Designing a nanobody against a Streptomyces PPM-type phosphatase domain

How does a protein grip a surface that mixes greasy side chains with exposed polar backbone? It must cover the former while replacing the hydrogen bonds that water makes with the latter. That is the problem posed by this site on a Streptomyces protein containing a PPM-type phosphatase domain. All structures and binding effects here are computed; none are measured.

Target: MFADRARLLMAQVSLALAVRARPADGARHGGDVCDAVLTPAGPRLILCDVKGHGPDAAALAAAVRAFFRHTAATEADPVRVVRTLDARLSPALGTEDFVTCLLADLRPDEVRLVNCGHPPPLRAGRRLRPLAPPDPSPPLGLAPDPKLQRAPLLPDERLLLHTDGLTEARNHDGAFFPLDRNVLAALNAPTLNQALDRLLDLLHRHTGRPTTADDLTLILMQPVAAARTAPSSGLAGPGPQCPDPHGRL

Starting nanobody: QVQLVESGGGLVQAGDSLRLACAASGIIFSLLEVGWFRQAPGKEREYIARIDPYDGDTYYADSVKGRYTISRDNAKNTAYLQMNSLKPEDTANYYCAALSITLRGGVYRIGTYWGQGTQVTVSS

Computed backbone of the complex, before any changes:
Amino acid sequence: MFADRARLLMAQVSLALAVRARPADGARHGGDVCDAVLTPAGPRLILCDVKGHGPDAAALAAAVRAFFRHTAATEADPVRVVRTLDARLSPALGTEDFVTCLLADLRPDEVRLVNCGHPPPLRAGRRLRPLAPPDPSPPLGLAPDPKLQRAPLLPDERLLLHTDGLTEARNHDGAFFPLDRNVLAALNAPTLNQALDRLLDLLHRHTGRPTTADDLTLILMQPVAAARTAPSSGLAGPGPQCPDPHGRL
Amino acid sequence: QVQLVESGGGLVQAGDSLRLACAASGIIFSLLEVGWFRQAPGKEREYIARIDPYDGDTYYADSVKGRYTISRDNAKNTAYLQMNSLKPEDTANYYCAALSITLRGGVYRIGTYWGQGTQVTVSS
Repeated sequence: MFADRARLLMAQVSLALAVRARPADGARHGGDVCDAVLTPAGPRLILCDVKGHGPDAAALAAAVRAFFRHTAATEADPVRVVRTLDARLSPALGTEDFVTCLLADLRPDEVRLVNCGHPPPLRAGRRLRPLAPPDPSPPLGLAPDPKLQRAPLLPDERLLLHTDGLTEARNHDGAFFPLDRNVLAALNAPTLNQALDRLLDLLHRHTGRPTTADDLTLILMQPVAAARTAPSSGLAGPGPQCPDPHGRL
Repeated sequence: QVQLVESGGGLVQAGDSLRLACAASGIIFSLLEVGWFRQAPGKEREYIARIDPYDGDTYYADSVKGRYTISRDNAKNTAYLQMNSLKPEDTANYYCAALSITLRGGVYRIGTYWGQGTQVTVSS
């Protein structure tokens, strides 16, 4: 274990990701949280979905981000990060409020996940594999029992983080959106943007509508070789509704 | 090729001060989130301090708050860690690390970079 961490000290973990976010049925939504921090082992990403009613969703989302940024860089154990996040959020959650949480630690050839009530991410390689937790945990605010899950993530593979607006989308017959070989083919498109656009096309064909009944957030990521040249001028544009990892741009 | 090189470590007495430097090359330094981490023998690596991109906000672990100050000089592509009131338990290998996030063509690219470390030893 420490030998693997010593190798990570010298490793540069690079990541490309693309995001698509669509609010449900014309609603303006501030409840999604995606963010990243640097940890001793590499980048740590979070995707949360604040569930509940009322005007406080944006304030709760901001609190989730603030607590994540305060805790996640200083705590090596991703399970303890999630437990701390629950403890700090619980006083602010009403009886109908909860937060689904997926935390991902990226390492060479591996991803480590802590999932509390969030849809499992999808690994796209030769097969489409949902990375479901071995023992599902309730979301934050509902006595979560987070556990660490490890899964391979090779350089040619991609990982899709998503909200339930994808998997719970229904066609005219009421059937849920299938996670099948068409989804795998879409996710393996030549670029991340093409992959997400093809996935959205599949979703639209399934539902017959350009929107879904619930908010939709898609984050598609791929490990990339460490940059050998300085990044070109990266103009930080306004992202989707989910804030970029620096949050202050 | 991106490189982070730490310097300024050494042997000091308890109560002394020491300033570490982290020089960056091969990357646009002002865009980096920069952090300092340490690892004592047989222990897990721990976060100590972070400074956000440009001349952004600073954050500190409780174990060093009030004693350590992180800063950056973007003109010199260098981050600093000023360590005051050093204690024997501060003895560790100190690492500079950086997180780069850029956006090109609608795709975010996240890079993580580490230096090789500089040793700080604080004798009683």

Numbering runs sequentially along each chain, not by an antibody scheme. At the start, the binder's CDR3 loop pairs backbone to backbone with target V13, L15 and L17, while its framework rests against target L38, T39 and P40. Each trial mutates the reference, meaning the best binder so far.

1. Problem: Binder G111 only grazes target V13 and S14. Does G111S send predicted binding up, down or leave it flat? Solution: Up, and the mutation is kept. The serine lies against target S14 and hydrogen-bonds to it, while binder R109 gains contact with target V224. A small hydroxyl probably suits this polar neighbour, to which glycine offers no side chain.

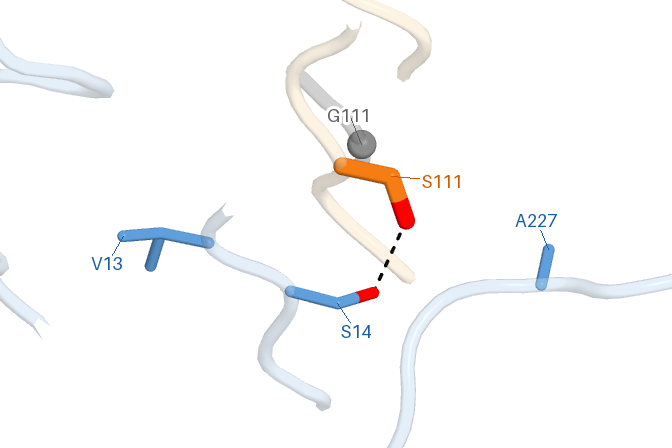
G111S beside target V13, S14 and A227, with the old residue in gray, the new one in orange and the target's residues in blue. Only one of the repeated predictions is pictured each time, with dashes for its possible hydrogen bonds; a bond that most other predictions lack is treated as absent in the text.

2. Problem: Binder I101 touches target G239 and P240. Y108 pairs with the backbone of target L17 and contacts V19 and P240, while T112 bonds to target V13 and sits against L38 and P43. True or false: I101H+Y108F+T112Y costs predicted binding. Solution: True, by a wide margin, so the reference stands. The variant cannot be placed reliably on the target. Tyrosine may be too bulky at 112, but no mutation is tested alone.

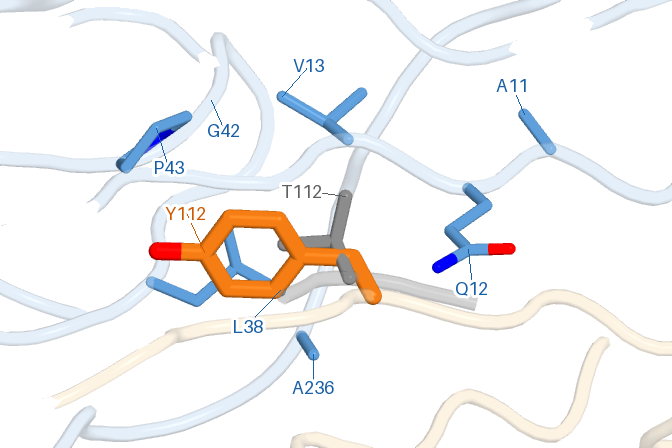
T112Y with target A11, Q12, V13, L38, G42, P43 and A236.

3. Problem: Binder L99 rests on target V37 and L38, and Y113 brushes target Q12. How would you characterise the predicted binding of L99K+Y113H? Solution: Severely impaired, and the pair is dropped. No dependable binding mode emerges. Burying lysine's charge against nonpolar residues is plausibly costly, though losing the tyrosine may matter too.

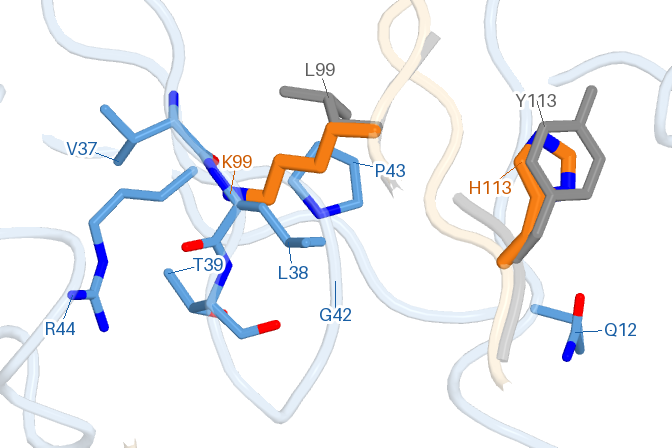
L99K+Y113H laid onto the earlier design's pose, with target Q12, V37, L38, T39, G42, P43 and R44.

4. Problem: With binder L99 still on target V37 and L38, and Y113 near target Q12, is predicted binding lost with L99S+Y113D? Solution: Yes, it declines steeply, and the reference stays. The binder's position is again uncertain. Both replacements are smaller and more polar, so either could remove useful nonpolar surface.

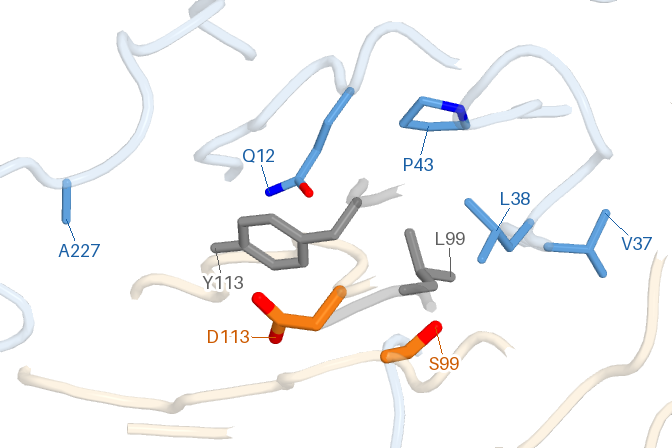
L99S+Y113D with target Q12, V37, L38, P43 and A227.

5. Problem: Binder A97 makes slight contact with target L38. Is A97L predicted to outperform the reference? Solution: No, it underperforms badly and is discarded. This mutation alone leaves no trustworthy model of the complex. There is probably no room for leucine, whether against the target or within the nanobody.

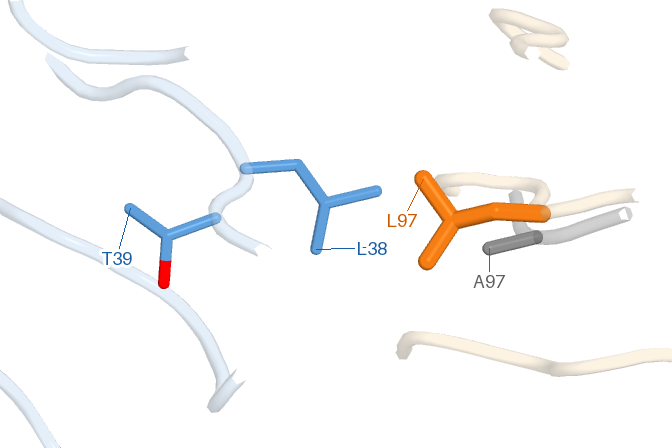
A97L with target L38 and T39.

6. Problem: Binder T112 hydrogen-bonds to the backbone of target V13 and lies against L38 and P43. How does T112D compare with the reference in predicted affinity? Solution: It comes out ahead and is carried forward. Aspartate keeps those contacts and adds target Q12, while binder L99 reaches target P43. A short polar side chain seems to fit here, satisfying the backbone without crowding its neighbours.

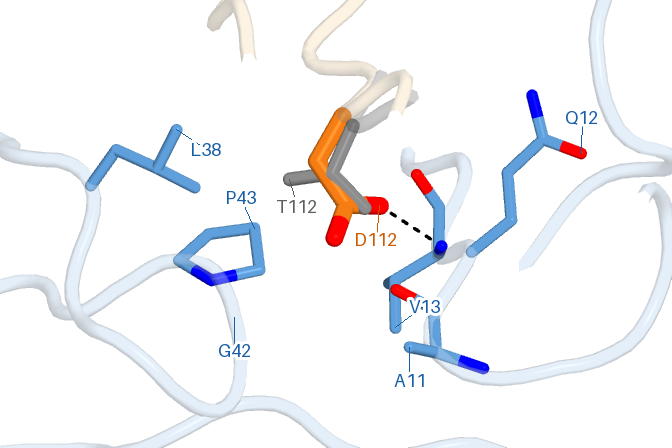
T112D with target A11, Q12, V13, L38, G42 and P43.

7. Problem: Binder V107 touches target A16, while R109 hydrogen-bonds to target S14 and the A225 backbone and contacts V224. Up, down or flat: where does V107T+R109Y take predicted binding? Solution: Up, and both are kept. Threonine retains A16 and hydrogen-bonds to target N193, whose backbone partner in the binder switches from G105 to G106. Tyrosine gives up the arginine's contacts and settles on target A16. Threonine may help by adding a hydroxyl to a valine-like shape, but the credit cannot be divided.

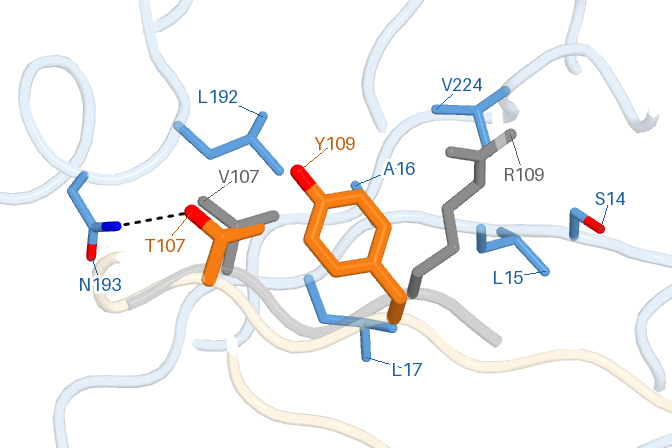
V107T+R109Y with target S14, L15, A16, L17, L192, N193 and V224.

8. Problem: Binder L31 skims target L235 and P240, and Y59 lies against target H70. True or false: L31G+Y59F is expected to weaken binding. Solution: False; it holds about level, and the reference stays. Glycine makes no lasting contact, and phenylalanine only brushes H70. The binder shifts, gaining contacts that include a backbone bond from its D112 to target Q12, while its Y113 leaves Q12. Gains and losses may cancel.

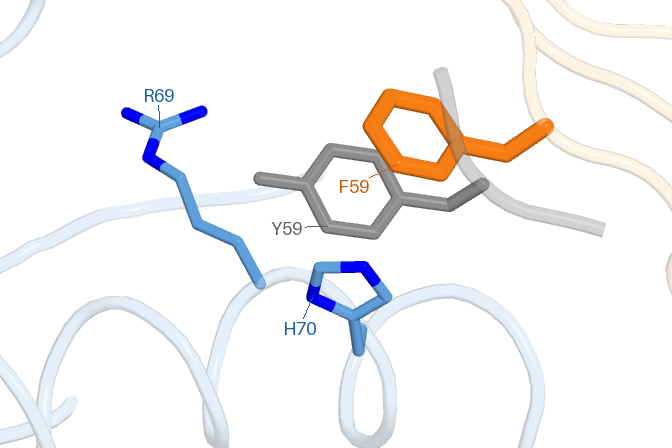
Y59F with target R69 and H70.

9. Problem: Binder I101 now grazes target C242, and S111 hydrogen-bonds to target S14. What is the predicted binding outcome of I101Y+S111N? Solution: Greatly impaired, so neither is kept. Yet asparagine still bonds to S14, tyrosine brushes target P245, and binder D112 gains contact with target Q12 and V13. These contacts do not explain the loss.

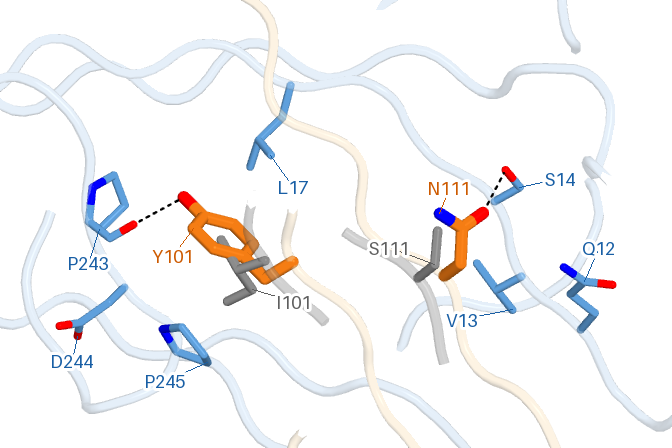
I101Y+S111N with target Q12, V13, S14, L17, P243, D244 and P245.

10. Problem: Binder Y113 rests against target Q12. Does the modelled complex lose binding with Y113T? Solution: Yes, a great deal, and tyrosine stays. Threonine makes no steady contact with the target. Binder D112 gains Q12, but the hydrogen bonds from binder S111 to target S14 and binder E33 to the target L38 backbone disappear. The large ring may brace the loop, which could also bear on trials 3 and 4.

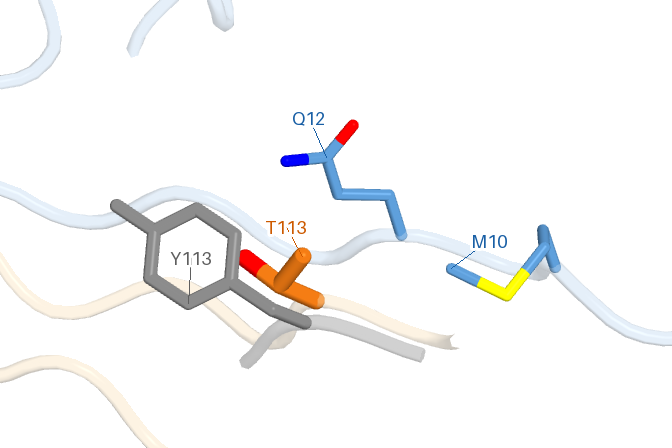
Y113T with target M10 and Q12.

11. Problem: Binder L31 lightly touches target L235 and P240, and L103 has no stable target contact. Does L31R+L103Y beat the reference in predicted binding? Solution: Yes, and it becomes the reference. Arginine lies against target A236 and tyrosine grazes target L235, although binder E33 loses its bond to the target L38 backbone. Such modest contacts leave the cause unclear.

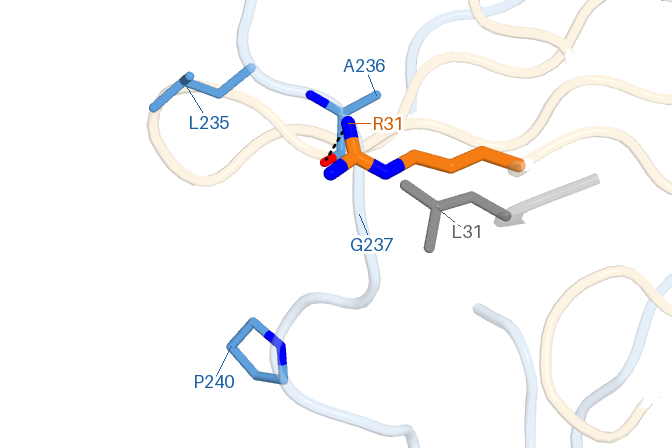
L31R with target L235, A236, G237 and P240.

12. Problem: Binder I28 has no steady target contact. R50 bonds to the backbone of target R69, close to its like charge, and L99 nestles among target A36, V37, L38 and P43. How does I28L+R50Y+L99Y compare in expected affinity? Solution: It falls far short and is set aside. No reliable complex is predicted. Tyrosine may overfill the space at 99, and any relief of repulsion at 50 fails to rescue the combination.

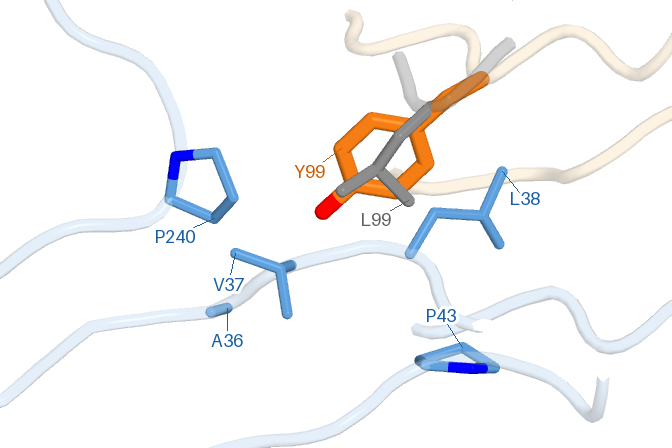
L99Y with target A36, V37, L38, P43 and P240.

13. Problem: Binder D57 makes no lasting contact with the target. Is predicted binding up, down or flat with D57T? Solution: Flat, so the reference is unchanged. Threonine does not engage the target either, though binder S111 gains a hydrogen bond to target T229. Position 57 probably lies too far away to matter much.

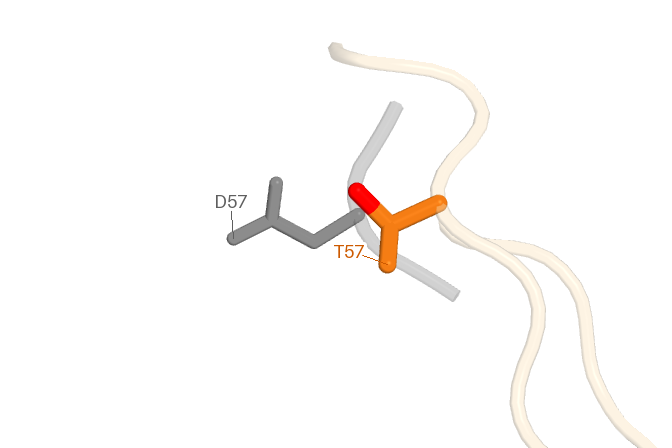
D57T, with no target residue close enough to draw.

14. Problem: Binder R50 bonds to the target R69 backbone, and L99 contacts target A36, V37, L38 and P43. True or false: R50V+L99Q reduces predicted binding. Solution: True, sharply, and both are dropped. The binder finds no convincing placement. Glutamine is near leucine in size but polar, suggesting that this patch needs grease as well as fit, although the change at 50 could be responsible.

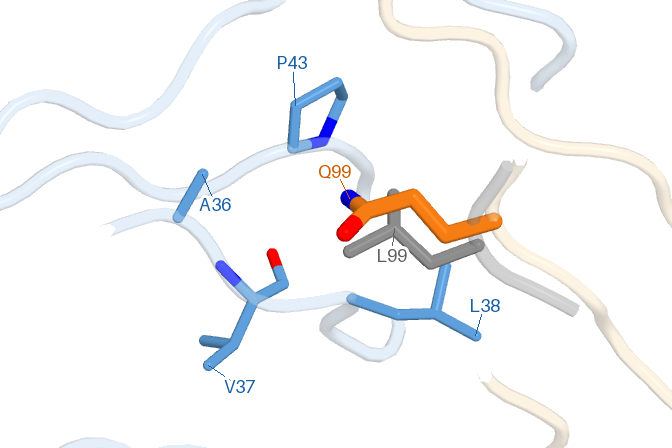
L99Q with target A36, V37, L38 and P43.

15. Problem: Binder R31 touches target A236, I101 grazes target A36, and I110 pairs with the target L15 backbone. How would you describe predicted binding for R31E+I101L+I110L? Solution: Improved, and all are kept. E31 and L101 make no steady target contact, while L110 retains the pairing and reaches target P43. Binder E33 regains its bond to the target L38 backbone, and binder Y108 meets target P243. Leucine's different branching may fit better at 110, though its effect is not isolated.

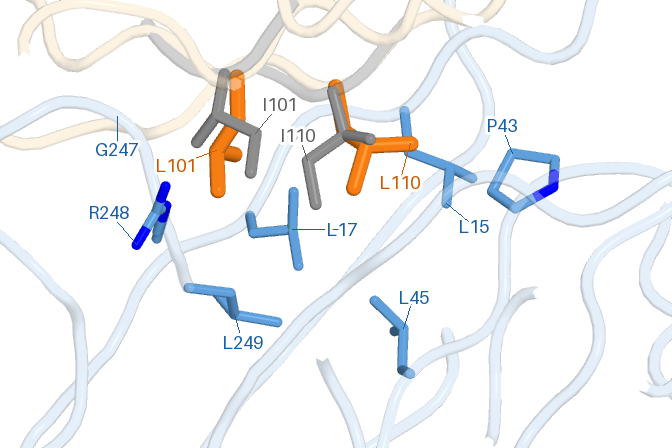
I101L+I110L with target L15, L17, P43, L45, G247, R248 and L249.

The best design overall is this variant, carrying L31E+I101L+L103Y+V107T+R109Y+I110L+G111S+T112D. Its modelled interface is confident, and its predicted binding is far better than at the start.

Final nanobody: QVQLVESGGGLVQAGDSLRLACAASGIIFSELEVGWFRQAPGKEREYIARIDPYDGDTYYADSVKGRYTISRDNAKNTAYLQMNSLKPEDTANYYCAALSLTYRGGTYYLSDYWGQGTQVTVSS

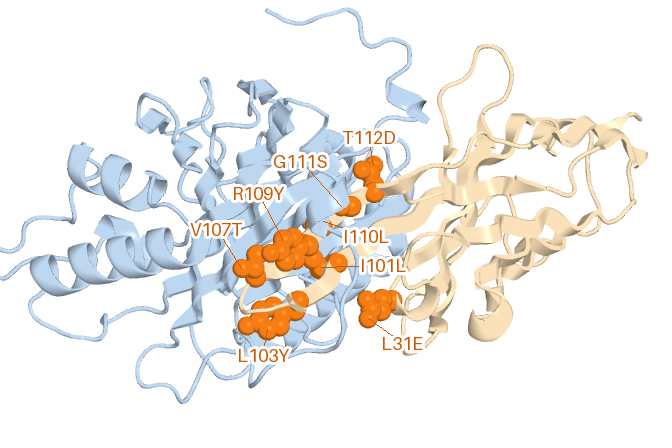
The final complex, with the target in pale blue, the binder in pale orange and side chains that differ from the start as orange spheres.

So what does this target want? The predictions favor a CDR3 whose residues 108, 110 and 112 pair with the backbone of target L17, L15 and V13. Along it, they favor short polar side chains: serine at 111 for target S14, aspartate at 112 by V13 and Q12, and, with less certainty, threonine at 107 for N193. Nonpolar cover comes from binder Y108 on target L17 and V19, Y109 on A16, and L99, L110, F37 and W114 around the target stretch from A36 to P43. Binder R50 and D52 meet target R69, the latter through a salt bridge.

The predictions argue against enlarging binder A97 to leucine or giving up Y113. Every variant that replaces L99 also fares badly, as does each with a ring at 101, though always alongside other mutations. Binder positions 31 and 57 appear more forgiving.